The binder covers a mostly helical surface on a glyoxalase-like domain-containing protein from an unclassified Synechococcus. Leucines and a histidine form much of this patch, with acidic side chains around them. The binder is a nanobody, numbered sequentially along its chain.

Target: MDALDHLCLQVEDDPELQRHFYLANTPEQIVGLSLDLGILIEAEDFRALLRSGSTERWYVRGGDQTNPITHLKRVFRV

Starting binder: QVQLQESGGGLVQAGGSLRLSCAASGTTVSTRTMGWYRQAPGKEREFVATILSNGIILYADSVKGRFTISRDNAKNTVYLQMNSLKPEDTAVYYCAVLRLGSLSPGYWGQGTQVTVSS

Each mutant is compared with the parent sequence, the best design up to that point. All structures and shifts in binding described here come from computation, not experiment.

## Mutant 1: S104→R

Binder S104, in CDR3, only grazes target D14 and E16. Is S104→R predicted to bind more strongly?

Result: No, it appears comparable. The arginine forms a salt bridge with D14, perhaps too exposed to water to add much. The parent sequence stays.

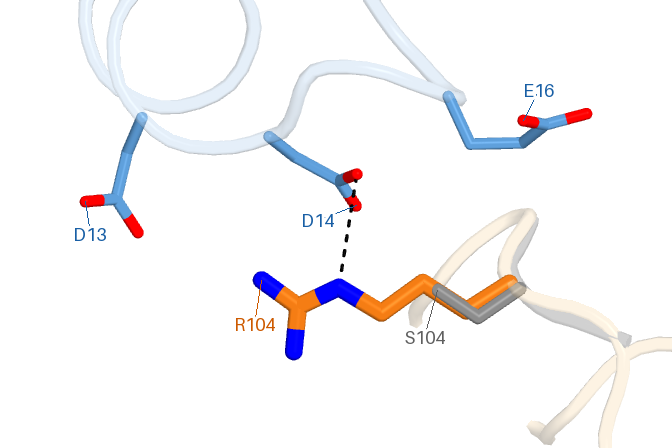
S104→R near target D13, D14 and E16, with the old side chain gray, the new one orange and target residues blue. Here and below, any dashes link polar atoms that lie close in one sampled model; the text goes by what most predictions agree on, which may be fewer bonds.

## Mutant 2: T50→Y

Binder T50, in CDR2, rests against target H20 and hydrogen-bonds to it. What is the predicted effect of T50→Y on binding?

Result: Strongly negative, so it is dropped. No reliable complex emerges, possibly because the ring needs far more room than threonine.

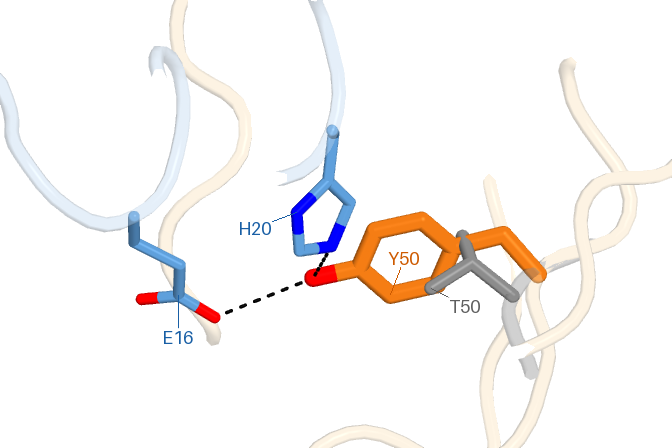
T50→Y with target E16 and H20.

## Mutant 3: T50→Q

Does T50→Q, placing a longer polar side chain at the same contact with target H20, improve predicted binding?

Result: No, a large regression, and T50 stays. The binder's placement becomes uncertain. Glutamine can form hydrogen bonds, but may be too long for this site.

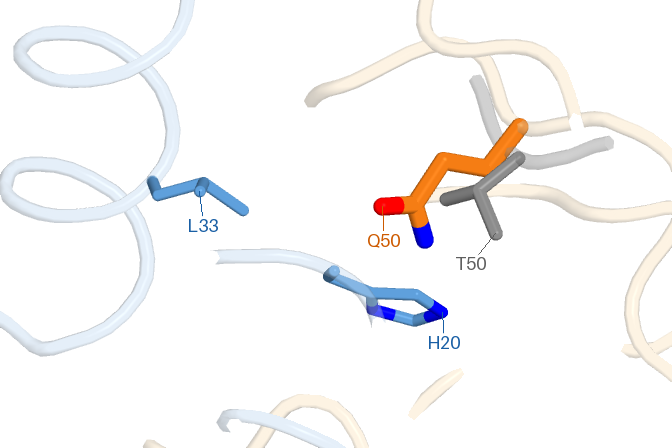
T50→Q with target H20 and L33.

## Mutant 4: T50→K

If you tried T50→K at the binder's hydrogen bond to target H20, what would you anticipate?

Result: A steep predicted decline, so it is discarded. No dependable binding arrangement is found. Lysine probably crowds the site and may bury an unpaired charge.

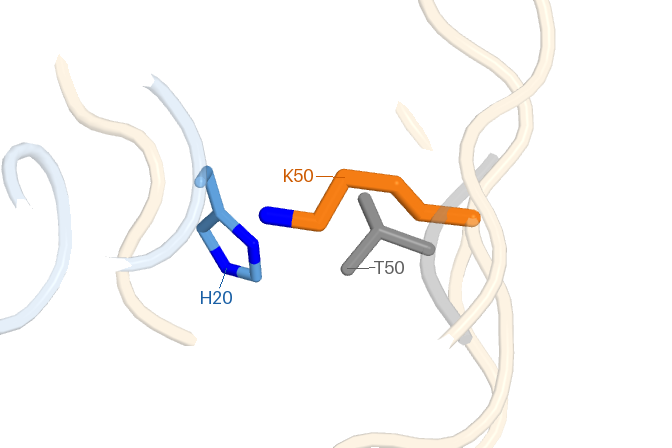
T50→K beside target H20.

## Mutant 5: L52→M

Binder L52, in CDR2, lies against target G32, L33 and D36. Which way does predicted affinity move with L52→M?

Result: Sharply downward, and L52 stays. Methionine keeps G32 and L33 but loses D36. Binder S53 also loses its backbone hydrogen bond to D36, and binder L58 leaves target L33. Leucine's shape may help seat the whole loop.

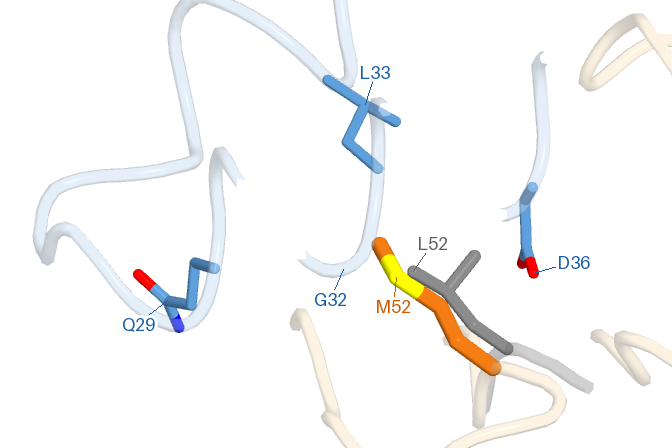
L52→M with target Q29, G32, L33 and D36.

## Mutant 6: N54→Y

Binder N54, in CDR2, hydrogen-bonds to the backbone of target G32. Would swapping the parent sequence for N54→Y improve predicted binding?

Result: No, it is a lateral move and is not kept. Tyrosine leans on target L35 instead, and binder P105 meets target E16. The new packing may simply offset the lost bond.

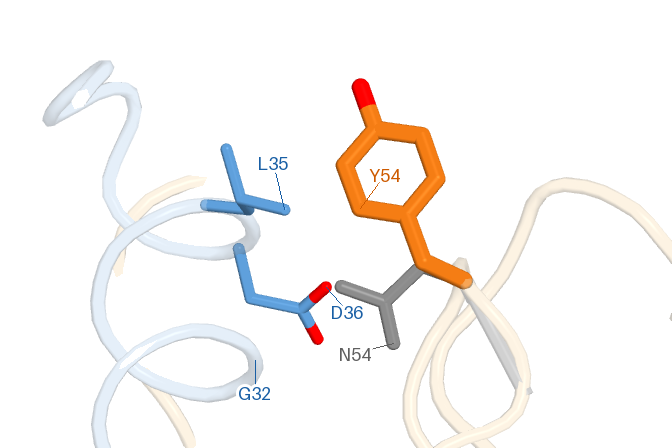
N54→Y with target G32, L35 and D36.

## Mutant 7: S102→K

Binder S102, in CDR3, brushes target D14 and L37. Is S102→K predicted to bind more strongly?

Result: No, it appears similar, and S102 stays. Lysine only skims L37 and forms no salt bridge, although binder L103 gains contact with target L33. Position 102 seems peripheral.

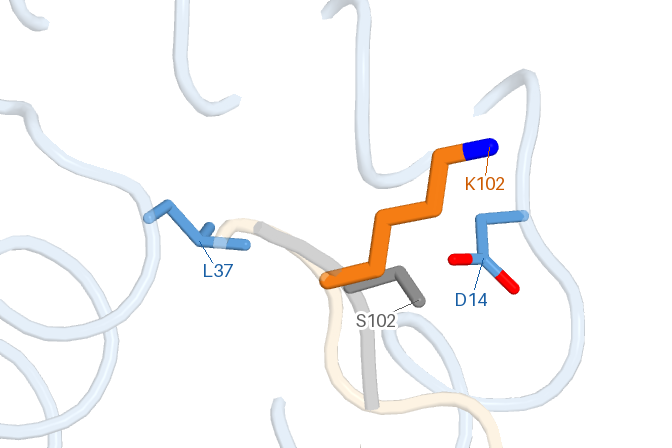
S102→K with target D14 and L37.

## Mutant 8: T50→N

T50→N puts a small amide in place of the binder threonine that touches and hydrogen-bonds to target H20. What is the predicted effect?

Result: Strongly negative, so it is dropped. The hydrogen bond survives, but the packing against H20 goes. Binder N54 loses its bond to target G32, while binder L103 gains target L33. Threonine's compact, branched shape seems to matter beyond its hydrogen bond.

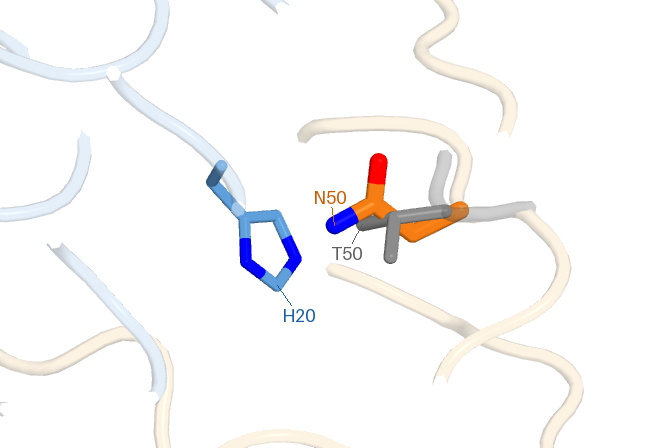
T50→N beside target H20.

## Mutant 9: L52→N

Does L52→N, making the binder's contact with target G32, L33 and D36 polar, improve predicted binding?

Result: No, a major regression, and L52 stays. The complex cannot be modelled with confidence. An amide is probably a poor partner for this largely nonpolar spot.

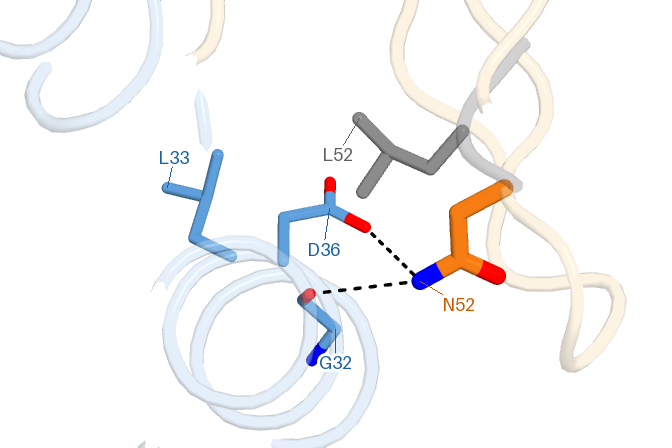
L52→N with target G32, L33 and D36.

## Mutant 10: L52→V

What would you anticipate from L52→V, which shortens the binder side chain lying against target G32, L33 and D36?

Result: A large predicted decline, so it is discarded. No convincing docked arrangement appears. Valine is nonpolar, but may not reach far enough.

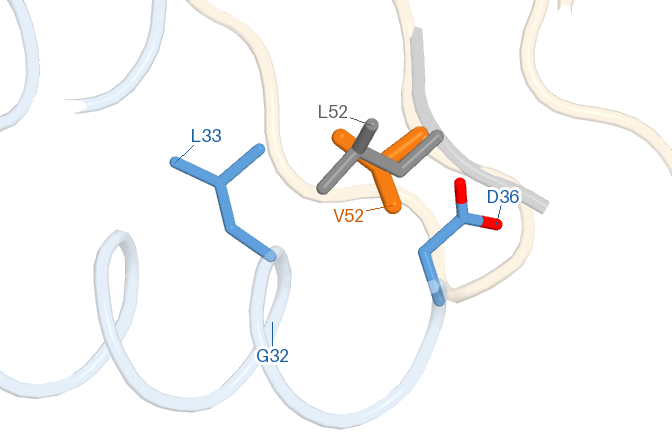
L52→V with target G32, L33 and D36.

## Mutant 11: N54→E

N54→E replaces the binder amide bonded to the backbone of target G32. Which way does predicted affinity move?

Result: Far downward, and N54 stays. The bond disappears and glutamate sits close to target D36, although binder L103 gains target L33. Since tyrosine loses the same bond harmlessly, repulsion between negative charges is the likelier cause.

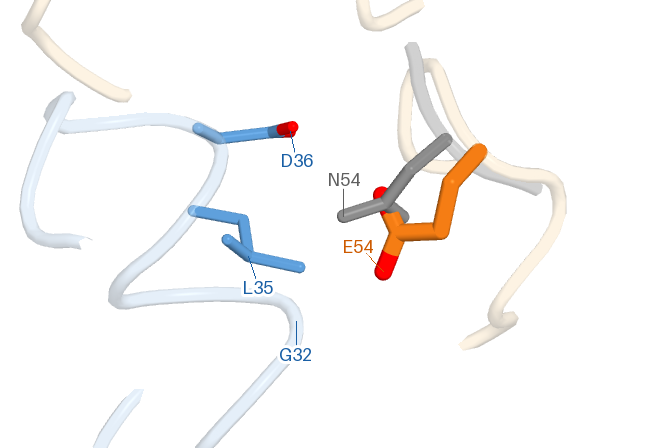
N54→E with target G32, L35 and D36.

## Mutant 12: I57→T

Binder I57, in CDR2, hydrogen-bonds to target Q29 through its backbone. Would swapping the parent sequence for I57→T improve predicted binding?

Result: Yes, an improvement, and this mutant becomes the parent sequence. The Q29 bond persists, while binder N54 loses its bond to target G32. The contacts do not explain the gain. Threonine may better suit a side chain facing water.

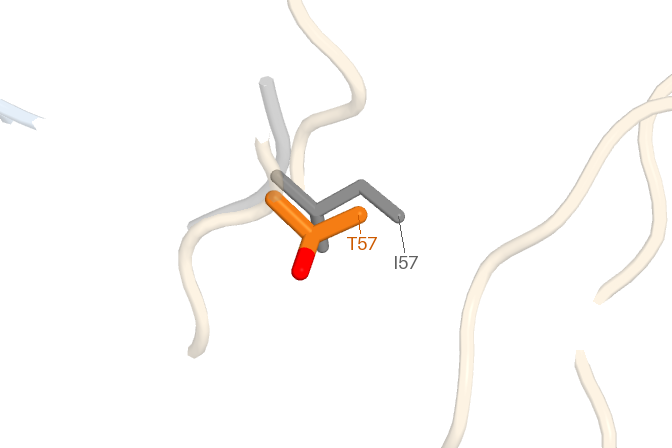
I57→T, with no target residue near enough to draw.

## Mutant 13: G106→A

Binder G106, in CDR3, has no lasting contact with the target. Is G106→A predicted to bind more strongly?

Result: No, it appears comparable and is not kept. Alanine makes no steady contact either, so its methyl group probably has little to influence.

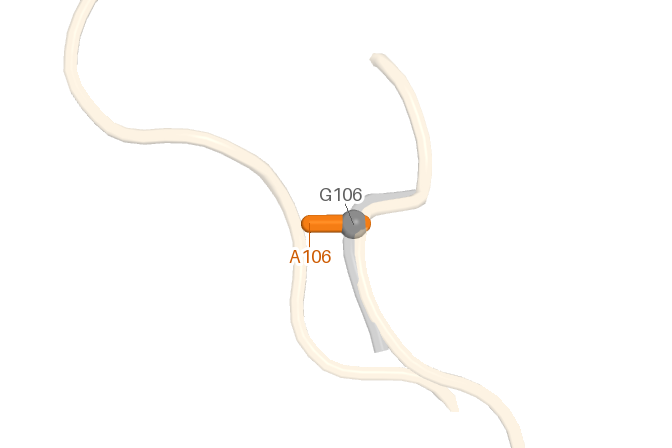
G106→A, with no target residue close enough to show.

## Mutant 14: L103→F

Binder L103, in CDR3, now touches target L17, H20 and L33. What is the predicted effect of L103→F?

Result: Positive, and it joins T57 in the parent sequence. Phenylalanine keeps those contacts, extends to target E16, D36 and L37, and hydrogen-bonds to D14 through its backbone. Binder L52 loses contact with D36. The larger ring likely fills this leucine-lined hollow more completely.

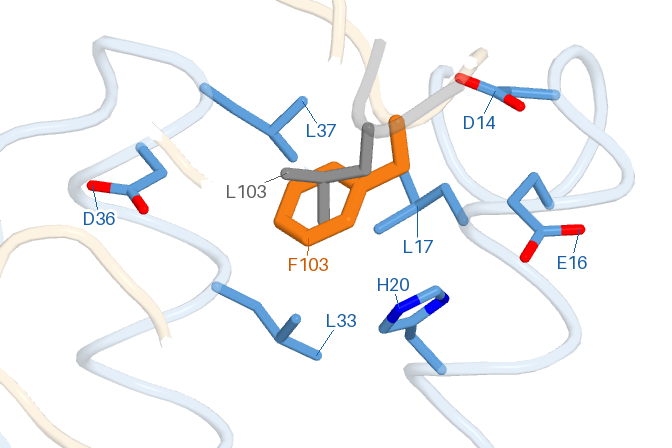
L103→F among target D14, E16, L17, H20, L33, D36 and L37.

## Mutant 15: N54→L

Binder N54 now makes only glancing contact with target G32 and L35. Does N54→L improve predicted binding?

Result: No, it is neither better nor worse, and N54 stays. Leucine settles against L35, and binder L52 regains target D36. As with tyrosine, covering L35 seems to bring little.

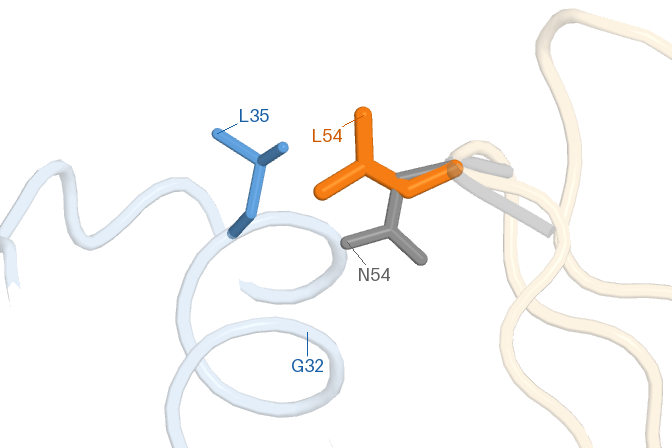
N54→L with target G32 and L35.

## Mutant 16: L52→R

Binder L52 now rests on target G32 and L33. What would you anticipate from L52→R?

Result: A severe predicted decline, so it is dropped. No trustworthy complex is obtained. Although target D36 is nearby, a long, charged side chain probably fits this nonpolar contact badly.

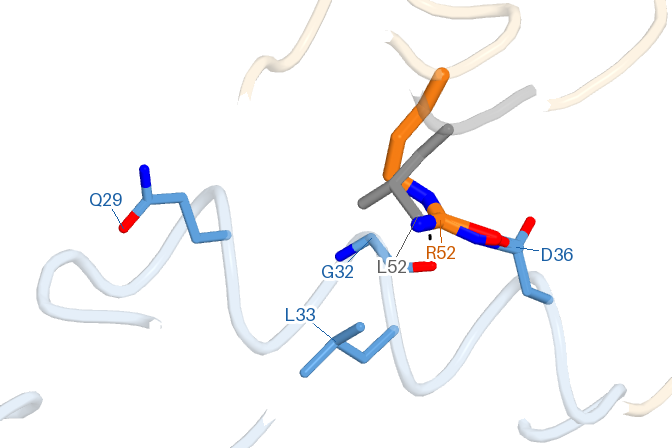
L52→R with target Q29, G32, L33 and D36.

## Mutant 17: L52→F

Which way does predicted affinity move when L52→F puts a ring at the binder's contact with target G32 and L33?

Result: It stays about level, and L52 is retained. Phenylalanine keeps both contacts and adds target H20 and Q29, while binder L58 loses target L33. The ring seems to supply enough nonpolar bulk, but partly at its neighbor's expense.

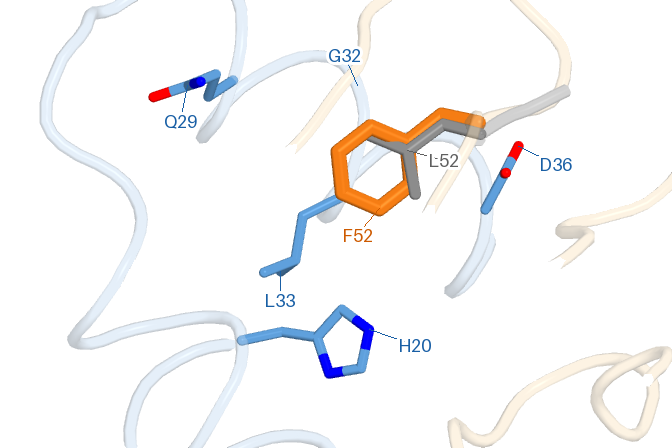
L52→F with target H20, Q29, G32, L33 and D36.

## Mutant 18: T33→H

Binder T33, in CDR1, hydrogen-bonds to target D36. Would swapping the parent sequence for T33→H improve predicted binding?

Result: No, a major setback, and T33 stays. Histidine keeps the bond and presses against D36, and binder N54 and K64 gain hydrogen bonds to the backbones of target G32 and L23. However, binder Y37 loses its bond and packing with target E16, and binder L52 leaves G32. The bulkier ring may shift the whole binder.

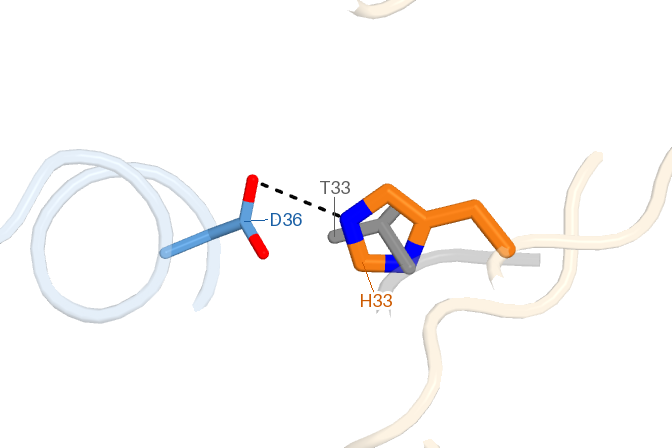
T33→H beside target D36.

## Mutant 19: T57→I

Binder T57 bonds to target Q29 through its backbone. Is T57→I, restoring the original residue, predicted to bind more strongly?

Result: No, it appears to bind more weakly, and T57 stays. The backbone bond remains, so the contacts again offer no explanation, but the preference for threonine holds alongside F103.

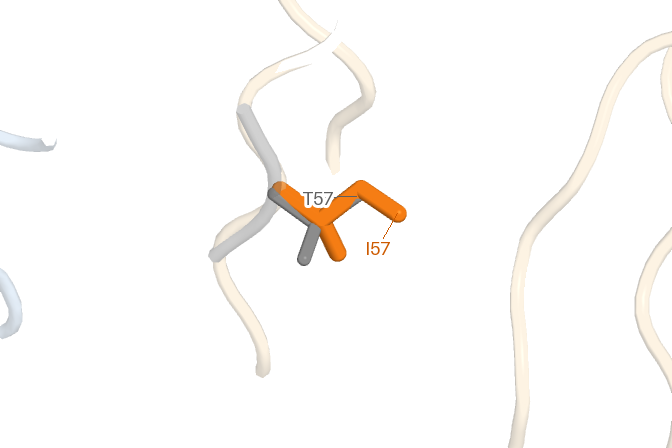
T57→I, with no target residue within drawing range.

## What this target wants

The best design carries I57→T/L103→F. It is predicted to bind far better than the start, with a confidently modelled interface.

Final binder: QVQLQESGGGLVQAGGSLRLSCAASGTTVSTRTMGWYRQAPGKEREFVATILSNGITLYADSVKGRFTISRDNAKNTVYLQMNSLKPEDTAVYYCAVLRLGSFSPGYWGQGTQVTVSS

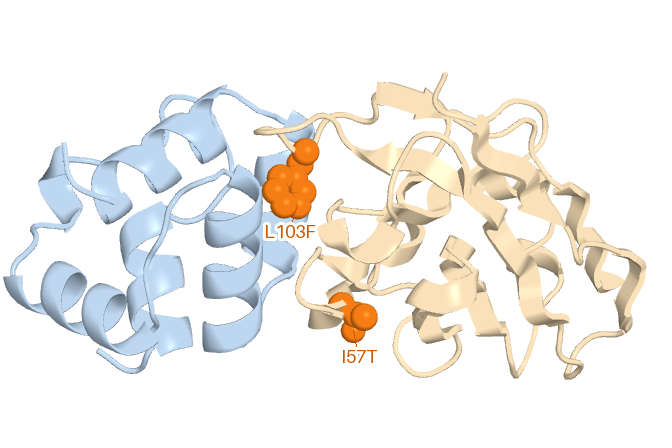
The final complex, with the target pale blue, the binder pale orange and the changed side chains as orange spheres.

The predictions favor nonpolar cover over target L17, H20, L33 and L37, with an aromatic ring at binder position 103. Position 52 needs leucine or phenylalanine against target G32 and L33, while methionine, valine, asparagine and arginine all fare much worse.

They also favor compact threonines at binder 50 and 33, bonded to target H20 and D36, and threonine over isoleucine at 57, whose backbone holds target Q29. Untested but present in the final interface are binder Y37 bonded to target E16, binder S53 bonded to target D36, and the nonpolar binder residues F47, I56 and L58, which together cover target R19, H20, L23, A24, E28, Q29 and L33.

The models argue against larger side chains at binder 33 and 50, and against a negative charge at 54, close to target D36. Positive charges at binder 102 or 104, nonpolar residues at 54 and alanine at 106 are tolerated but bring no predicted gain.